The starting design is a 116-residue nanobody modelled against a DUF7683 domain-containing protein from Pseudomonas. Every structure and binding outcome here is a computed prediction, with nothing measured.

Target sequence: MTYEVYGIPANSDLAVFETDLPSTVNTETLASIMGWESEEDAFLDYRLTPEQISDIEHLATIELPKELALYLSCHA

Starting design: EVQLVESGGGLVQPGRSLTLSCAASGFTVRFASMGWYRQAPGKQRELVAAILRRGTYYADSVKGRFTISRDNAKNSIYLQMNSLRPEDTALYYCAATTPETSPLYWGQGTQVTVSS

Modelled complex:
Amino acid sequence: MTYEVYGIPANSDLAVFETDLPSTVNTETLASIMGWESEEDAFLDYRLTPEQISDIEHLATIELPKELALYLSCHA
Amino acid sequence: EVQLVESGGGLVQPGRSLTLSCAASGFTVRFASMGWYRQAPGKQRELVAAILRRGTYYADSVKGRFTISRDNAKNSIYLQMNSLRPEDTALYYCAATTPETSPLYWGQGTQVTVSS
């Protein structure tokens, strides 16, 4: 499984930003960040909090556009 | 307000088919990741199938027998359940998250009972 972050501006339901996360960001590292209790929790979209965004930025060594509503999604 | 309404459950004999429906309101299913979960008495809830932004997932126990699909015109998702077995007996739930906030929304569920 791989993961992506996508971003949606206010007043829209279309993503204007998408990025795939590196393989170092995986279900095990995300479970503690997201508070997941099992792998099955990974199969829904999650709106990221500012703390979760920061954790993902550090883990993936990337910068995310914080003016957007950011979501974590599983790519199966 | 977000709502998920499941329907299509029932009592069927082994080997028969059912189609479950989940009608969504308050958000657009086109861009959502959504799933079907089930819970049998005395067991933990399990993910049966999911339709993601990119791809679909099926539990090994249903792969090849169940198909999840999306109908954007009816703002609904479906679970086609073929070759039903007694172990498929469970309460089936539709689930989704919303684009604006992240509370997980659940329907009330629809009962599927597979028995002779």

Residues are numbered sequentially along each chain, not by an antibody scheme. In the binder's CDR1, F31 rests on target D13 and L14, and S33 hydrogen bonds to target D45. In CDR2, L52 and Y57 lie against target F43, as does framework L47, while R53 and R54 form salt bridges with target E4 and E18. CDR3 runs along target L44, D45, R47 and Y71. Each mutant is built on and compared with the best design so far, called the parent sequence.

## S33D and Y57H

Do S33D and Y57H rate as positive, negative or null for predicted affinity? Negative, most likely. In the parent, S33 hydrogen bonds to target D45 and Y57 leans on target F43. The mutant cannot be placed reliably. An aspartate beside target D45 would plausibly be repelled, though this pair alone cannot separate the two mutations.

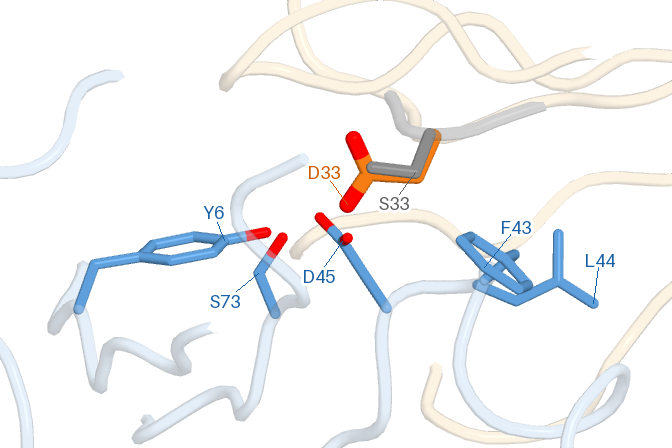
S33D laid onto the parent's pose, with the old side chain gray, the new one orange and target residues, including F43, L44 and D45, blue. Dashes in these pictures mark polar contacts in a single prediction; the text follows the consensus of the predictions, so the two can differ.

## Y57H and P99L

Do Y57H and P99L make this a weaker binder? No, predicted binding is about unchanged, and the parent stays. H57 keeps a ring against target F43. In CDR3, L99 retains the backbone hydrogen bond to target Y71 and adds packing against target I8, D13 and Y71, for no net gain. Histidine's tolerance here suggests that S33D caused the previous loss.

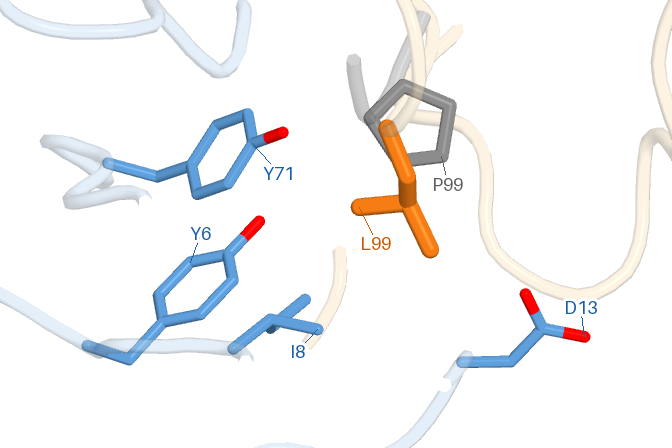
P99L beside target Y6, I8, D13 and Y71.

## E100D

How does the E100D mutant fare against the target compared with the parent sequence? It is predicted to fare about equally, and is not kept. Binder E100 hydrogen bonds to target R47 and Y71 through its backbone, which may explain why a shorter side chain matters little. The mutant's own contacts are uncertain.

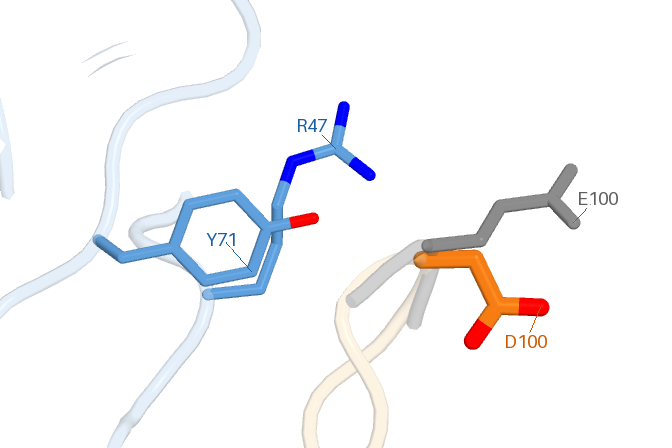
E100D with target R47 and Y71.

## S102Y

Does S102Y make the binder stickier to the target? No, it is modelled as about equally sticky, so serine stays. S102 in CDR3 lies against target R47. A tyrosine ring could in principle stack on that arginine, but there is no dependable pose to show it.

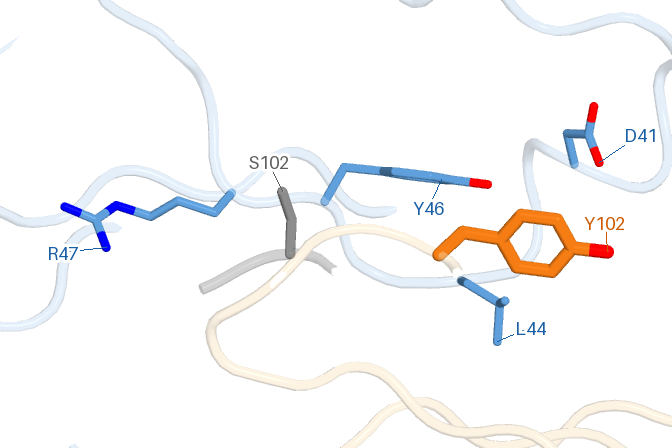
S102Y overlaid on the parent's pose, near target D41, L44, Y46 and R47.

## A96D

Could A96D boost binding to the target? No, it is predicted to reduce it. Binder A96, at the base of CDR3, has no steady target contact, and the mutant's placement is unresolved, so contacts do not explain the loss. One possibility is that a charge is poorly accommodated near hydrophobic target L44.

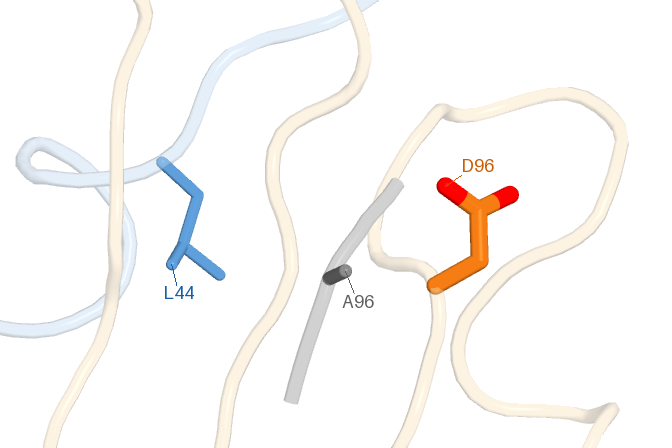
A96D near target L44.

## R54L, T97I and L104Y

What is the predicted effect of R54L, T97I and L104Y on binding? Negative. Leucine cannot make R54's salt bridges to target E4, E18 and D20, and isoleucine lacks the hydroxyl that links T97 to the backbone of target D45. Tyrosine adds bulk where L104 meets target L44. Any of these could contribute, and no reliable pose emerges.

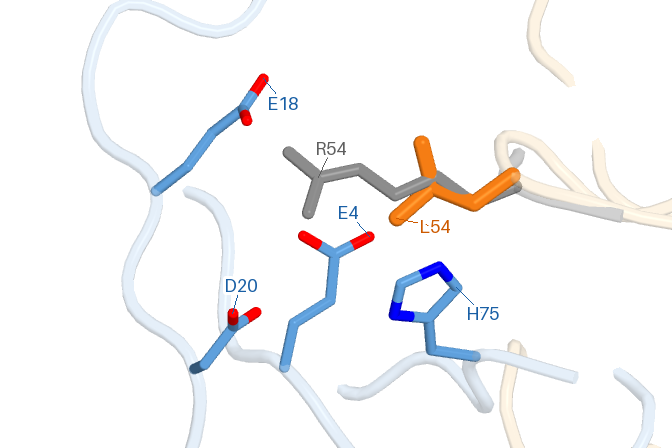
R54L placed on the parent's pose, among target E4, E18, D20 and H75.

## F31T

Is F31T positive, negative or null for computed affinity? Null, most likely, and phenylalanine stays. Its ring covers target D13 and L14, whereas threonine only grazes D13. Binder R30 gains a salt bridge to target D13 and binder R54 a hydrogen bond to target H75, which may offset the lost packing.

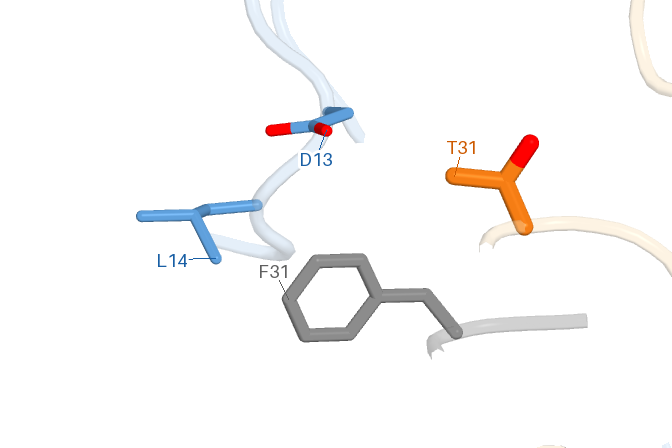
F31T beside target D13 and L14.

## S33D and G35K

Do S33D and G35K weaken the binder? Yes, predicted binding is weaker. S33D again replaces a hydrogen-bond partner of target D45 with a like charge. G35K adds a long, charged side chain at a CDR1 position that had no steady target contact. Either could disturb the fit, and the mutant's pose is uncertain.

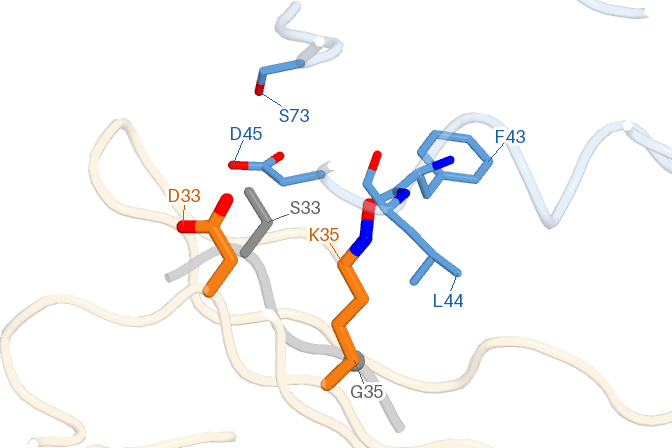
S33D and G35K with target F43, L44, D45 and S73.

## L52N, Y57L and S102D

How does a mutant with L52N, Y57L and S102D fare against the parent? It fares better in the prediction and becomes the parent sequence.

Where L52 packed against target F43, C74 and A76, N52 hydrogen bonds to target S73 and the backbone of C74. L57 rests on target A76 instead of F43, and D102 only brushes target R47. Binder S33 and framework Y37 gain hydrogen bonds to the target backbone at D45 and E40, respectively. The added polar contacts may account for the gain, but no single mutation can take the credit.

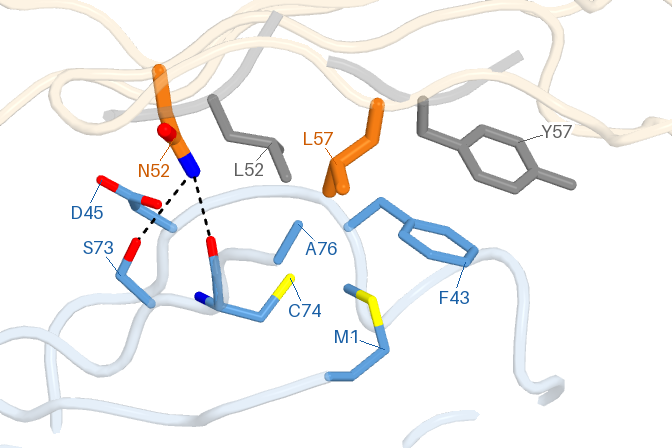
L52N and Y57L near target F43, D45, S73, C74 and A76.

## G35F and R54S

Do G35F and R54S make the binder stickier? No, it is predicted to be far less sticky, with no trustworthy pose. Serine gives up the charge and reach that let R54 pair with target E4 and lie against H75. Binder G35 now just reaches target L44, so a phenylalanine there may also crowd the interface.

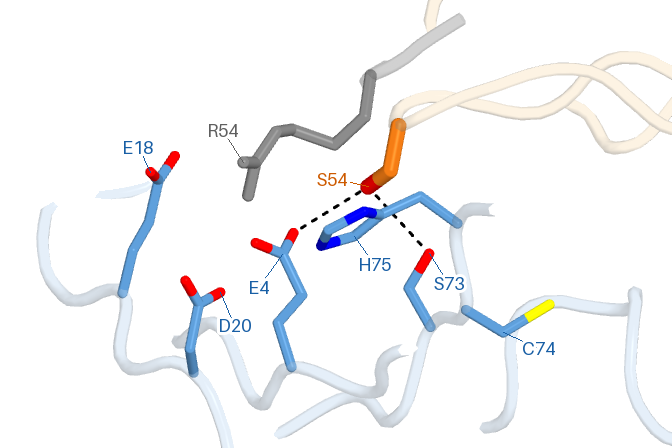
R54S with target E4, E18, D20 and H75.

## A50W and P99M

Could A50W and P99M strengthen binding? No, they are expected to reduce it greatly. In the parent, A50 in CDR2 lightly touches target F43 and L44, while P99 packs against and hydrogen bonds to target Y71. The mutant's contacts are unresolved. Since leucine was tolerated at 99 in an earlier pair, tryptophan's bulk is the likelier cause, though unproven.

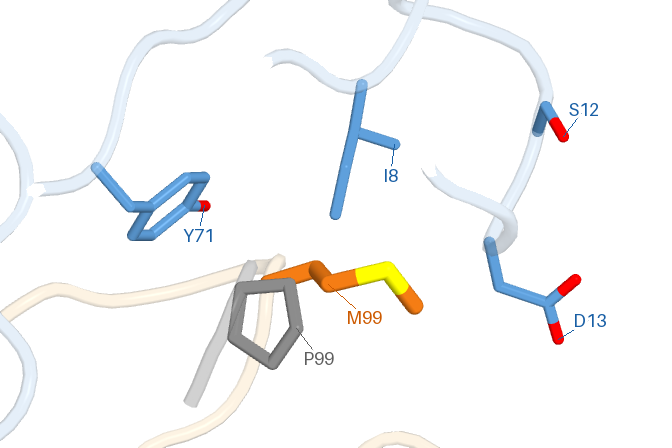
P99M near target I8, S12, D13 and Y71.

## F31I, S33K and L57M

What effect do F31I, S33K and L57M have on modelled binding? A strongly negative one. The small S33 fits against target L44 and D45 and bonds to the D45 backbone, so lysine may be too long despite its complementary charge. The packing of F31 on target D13 and L14, and of L57 on target A76, could also suffer. With no clear pose, the cause stays open.

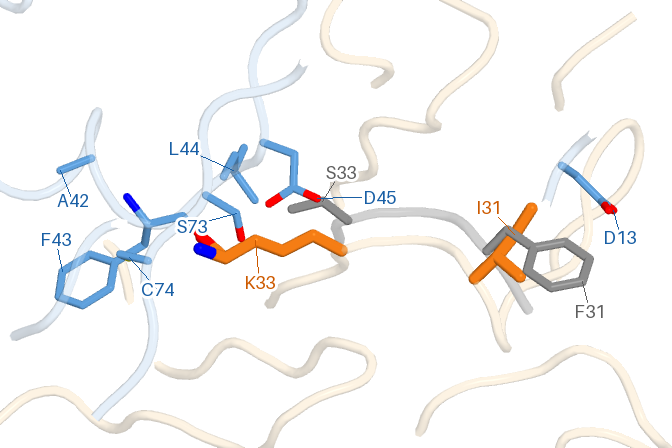
S33K and F31I with target D13, F43, L44 and D45.

## R54K

Does R54K count as positive, negative or null for predicted affinity? Null, most likely, so arginine remains. Lysine preserves the packing against target E4 and H75 and the salt bridge to E4, and also pairs with target E18. This suggests that either long, positive side chain suits the acidic patch.

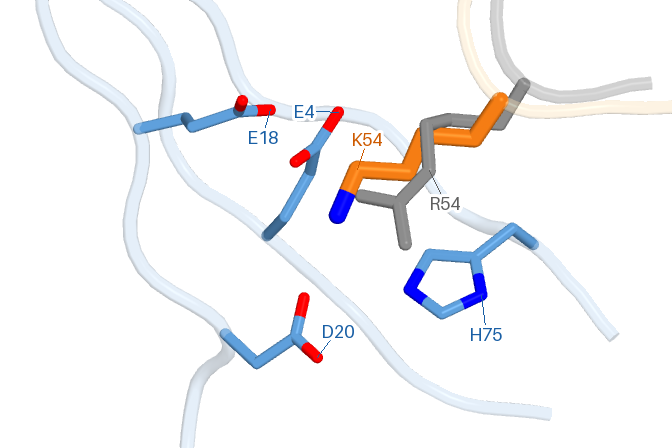
R54K among target E4, E18, D20 and H75.

## D102S

Does D102S make this a weaker binder? No, a stronger one by prediction, and this return to serine is carried forward. Aspartate only skimmed target R47, and serine sits lightly against target Y46, R47 and T49. Binder P99 gains a backbone hydrogen bond to target R47, while binder R53 trades its salt bridge with target E18 for contacts with target I8 and the D13 backbone. The benefit may therefore be indirect, and the earlier triple mutant probably succeeded despite S102D.

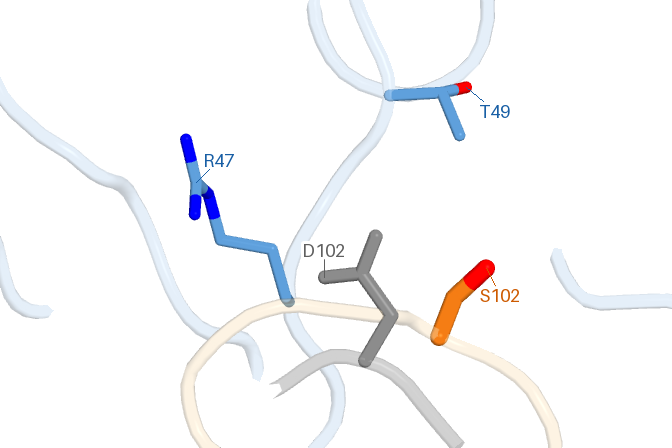
D102S beside target R47 and T49.

## S102T

How does S102T fare compared with the new parent sequence? It is predicted to fare worse. Threonine presses more closely on target R47, but binder P99 loses its backbone hydrogen bond to that residue. Tyrosine was tolerated here in the starting design, so threonine's branching near the backbone may matter more than size.

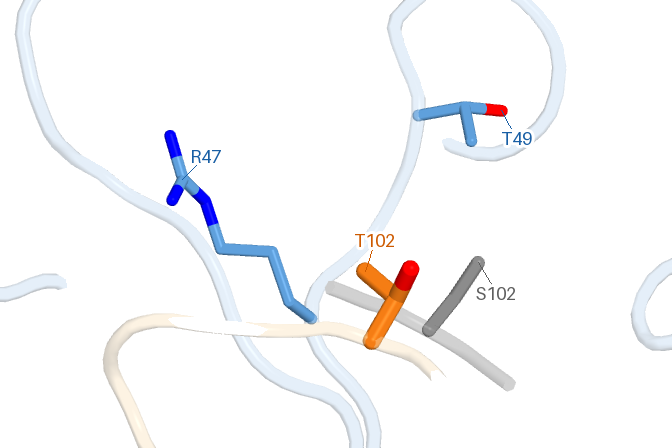
S102T next to target R47 and T49.

## L104N

Does L104N make the binder stickier? No, far less sticky in the model. L104 in CDR3 packs against target D41, whereas asparagine meets target L44 and the binder shifts. Binder N52 loses its hold on target D45 and binder Y37 its packing on target E40, although other contacts form. A hydrophobic side chain at 104 probably helps set the binder's position.

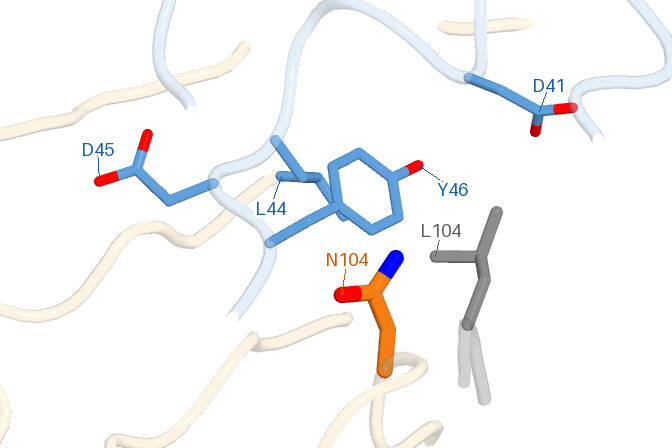
L104N with target D41, L44, D45 and Y46.

## N52R, L57M and T97G

Could N52R, L57M and T97G boost binding? No, predicted binding falls sharply. In the parent, N52 hydrogen bonds to target D45, L57 touches target F43, and T97 lies against target L44 and Y46 while bonding to the D45 backbone. Glycine removes that side chain and may loosen CDR3, but the mutant has no reliable pose and the three effects are entangled.

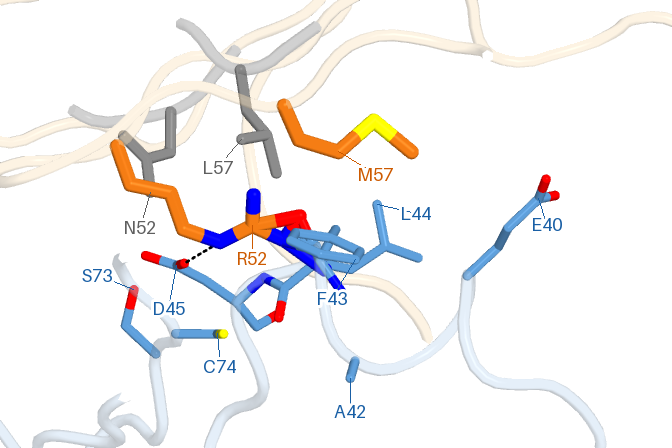
N52R and L57M near target F43, D45, S73 and C74.

## T97N and E100D

What is the computed effect of T97N and E100D on binding? Strongly negative. N97 keeps the hydrogen bond to the target D45 backbone and the contact with L44, but no longer packs against target Y46. D100 loses a faint contact with target R47, and binder Y37 stops packing on target E40. E100D alone was neutral in the starting design, so the loss of threonine's compact, partly nonpolar shape is the likelier cause.

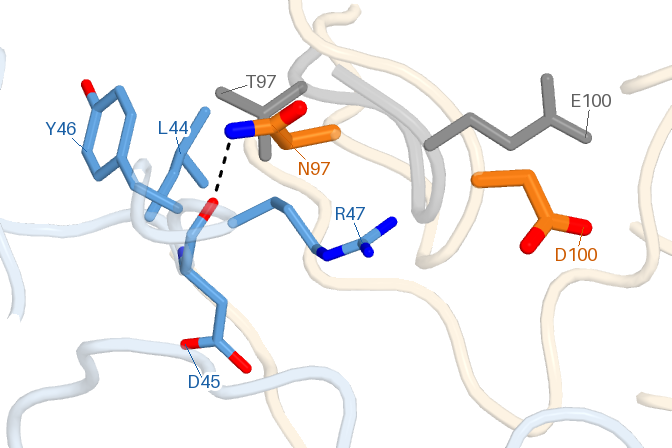
T97N and E100D with target L44, D45, Y46 and R47.

## N52R and L104I

Are N52R and L104I positive, negative or null for predicted affinity? Positive, most likely, and both are kept. R52 still packs against target D45, but hydrogen bonds to the backbone of target C74 in place of D45. Its charge may suit this acidic neighbourhood. I104 keeps leucine's contact with target D41 and extends to L44 and Y46. Neither mutation is tested alone, but the gain suggests that R52 was not by itself responsible for the loss seen with L57M and T97G.

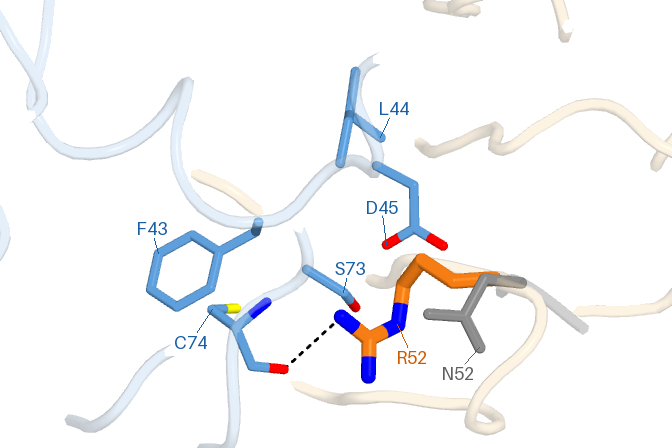
N52R among target F43, L44, D45, S73 and C74.

## The overall best design

The best design carries L52R, Y57L and L104I relative to the start. It is predicted to bind far better, and its interface is modelled with confidence.

Final sequence: EVQLVESGGGLVQPGRSLTLSCAASGFTVRFASMGWYRQAPGKQRELVAAIRRRGTLYADSVKGRFTISRDNAKNSIYLQMNSLRPEDTALYYCAATTPETSPIYWGQGTQVTVSS

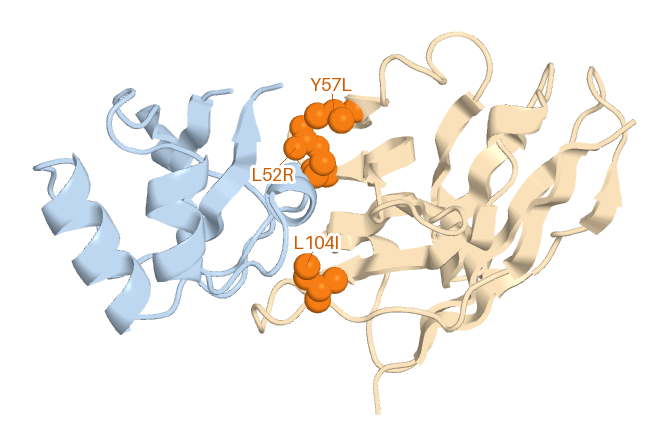
The final complex, with the target pale blue, the binder pale orange and the side chains that differ from the start as orange spheres.

## What this target wants

The predictions favor a close fit around the target stretch from E40 to R47. Small hydroxyl side chains at binder 33 and 97 hydrogen bond to the target D45 backbone while packing against L44. A branched hydrophobic residue at binder 104 covers target D41, L44 and Y46. Binder L47 and L57 meet target F43, binder Y37 holds target E40, and the backbone of binder P99 bonds to target R47 and Y71.

In CDR2, they favor a hydrogen-bonding side chain at 52, with arginine in the best combination, and long, positive side chains facing target E4 and E18: R53, and arginine or lysine at 54. Serine is the preferred choice at binder 102, while positions 31, 99 and 100 tolerate some change.

The clearest things to avoid in the binder are asparagine at 104, aspartate at 96, and aspartate or threonine at 102. Evidence from combined mutations also argues against a charge at 33, bulk at 35 or 50, replacing T97, and removing the positive charge at 54.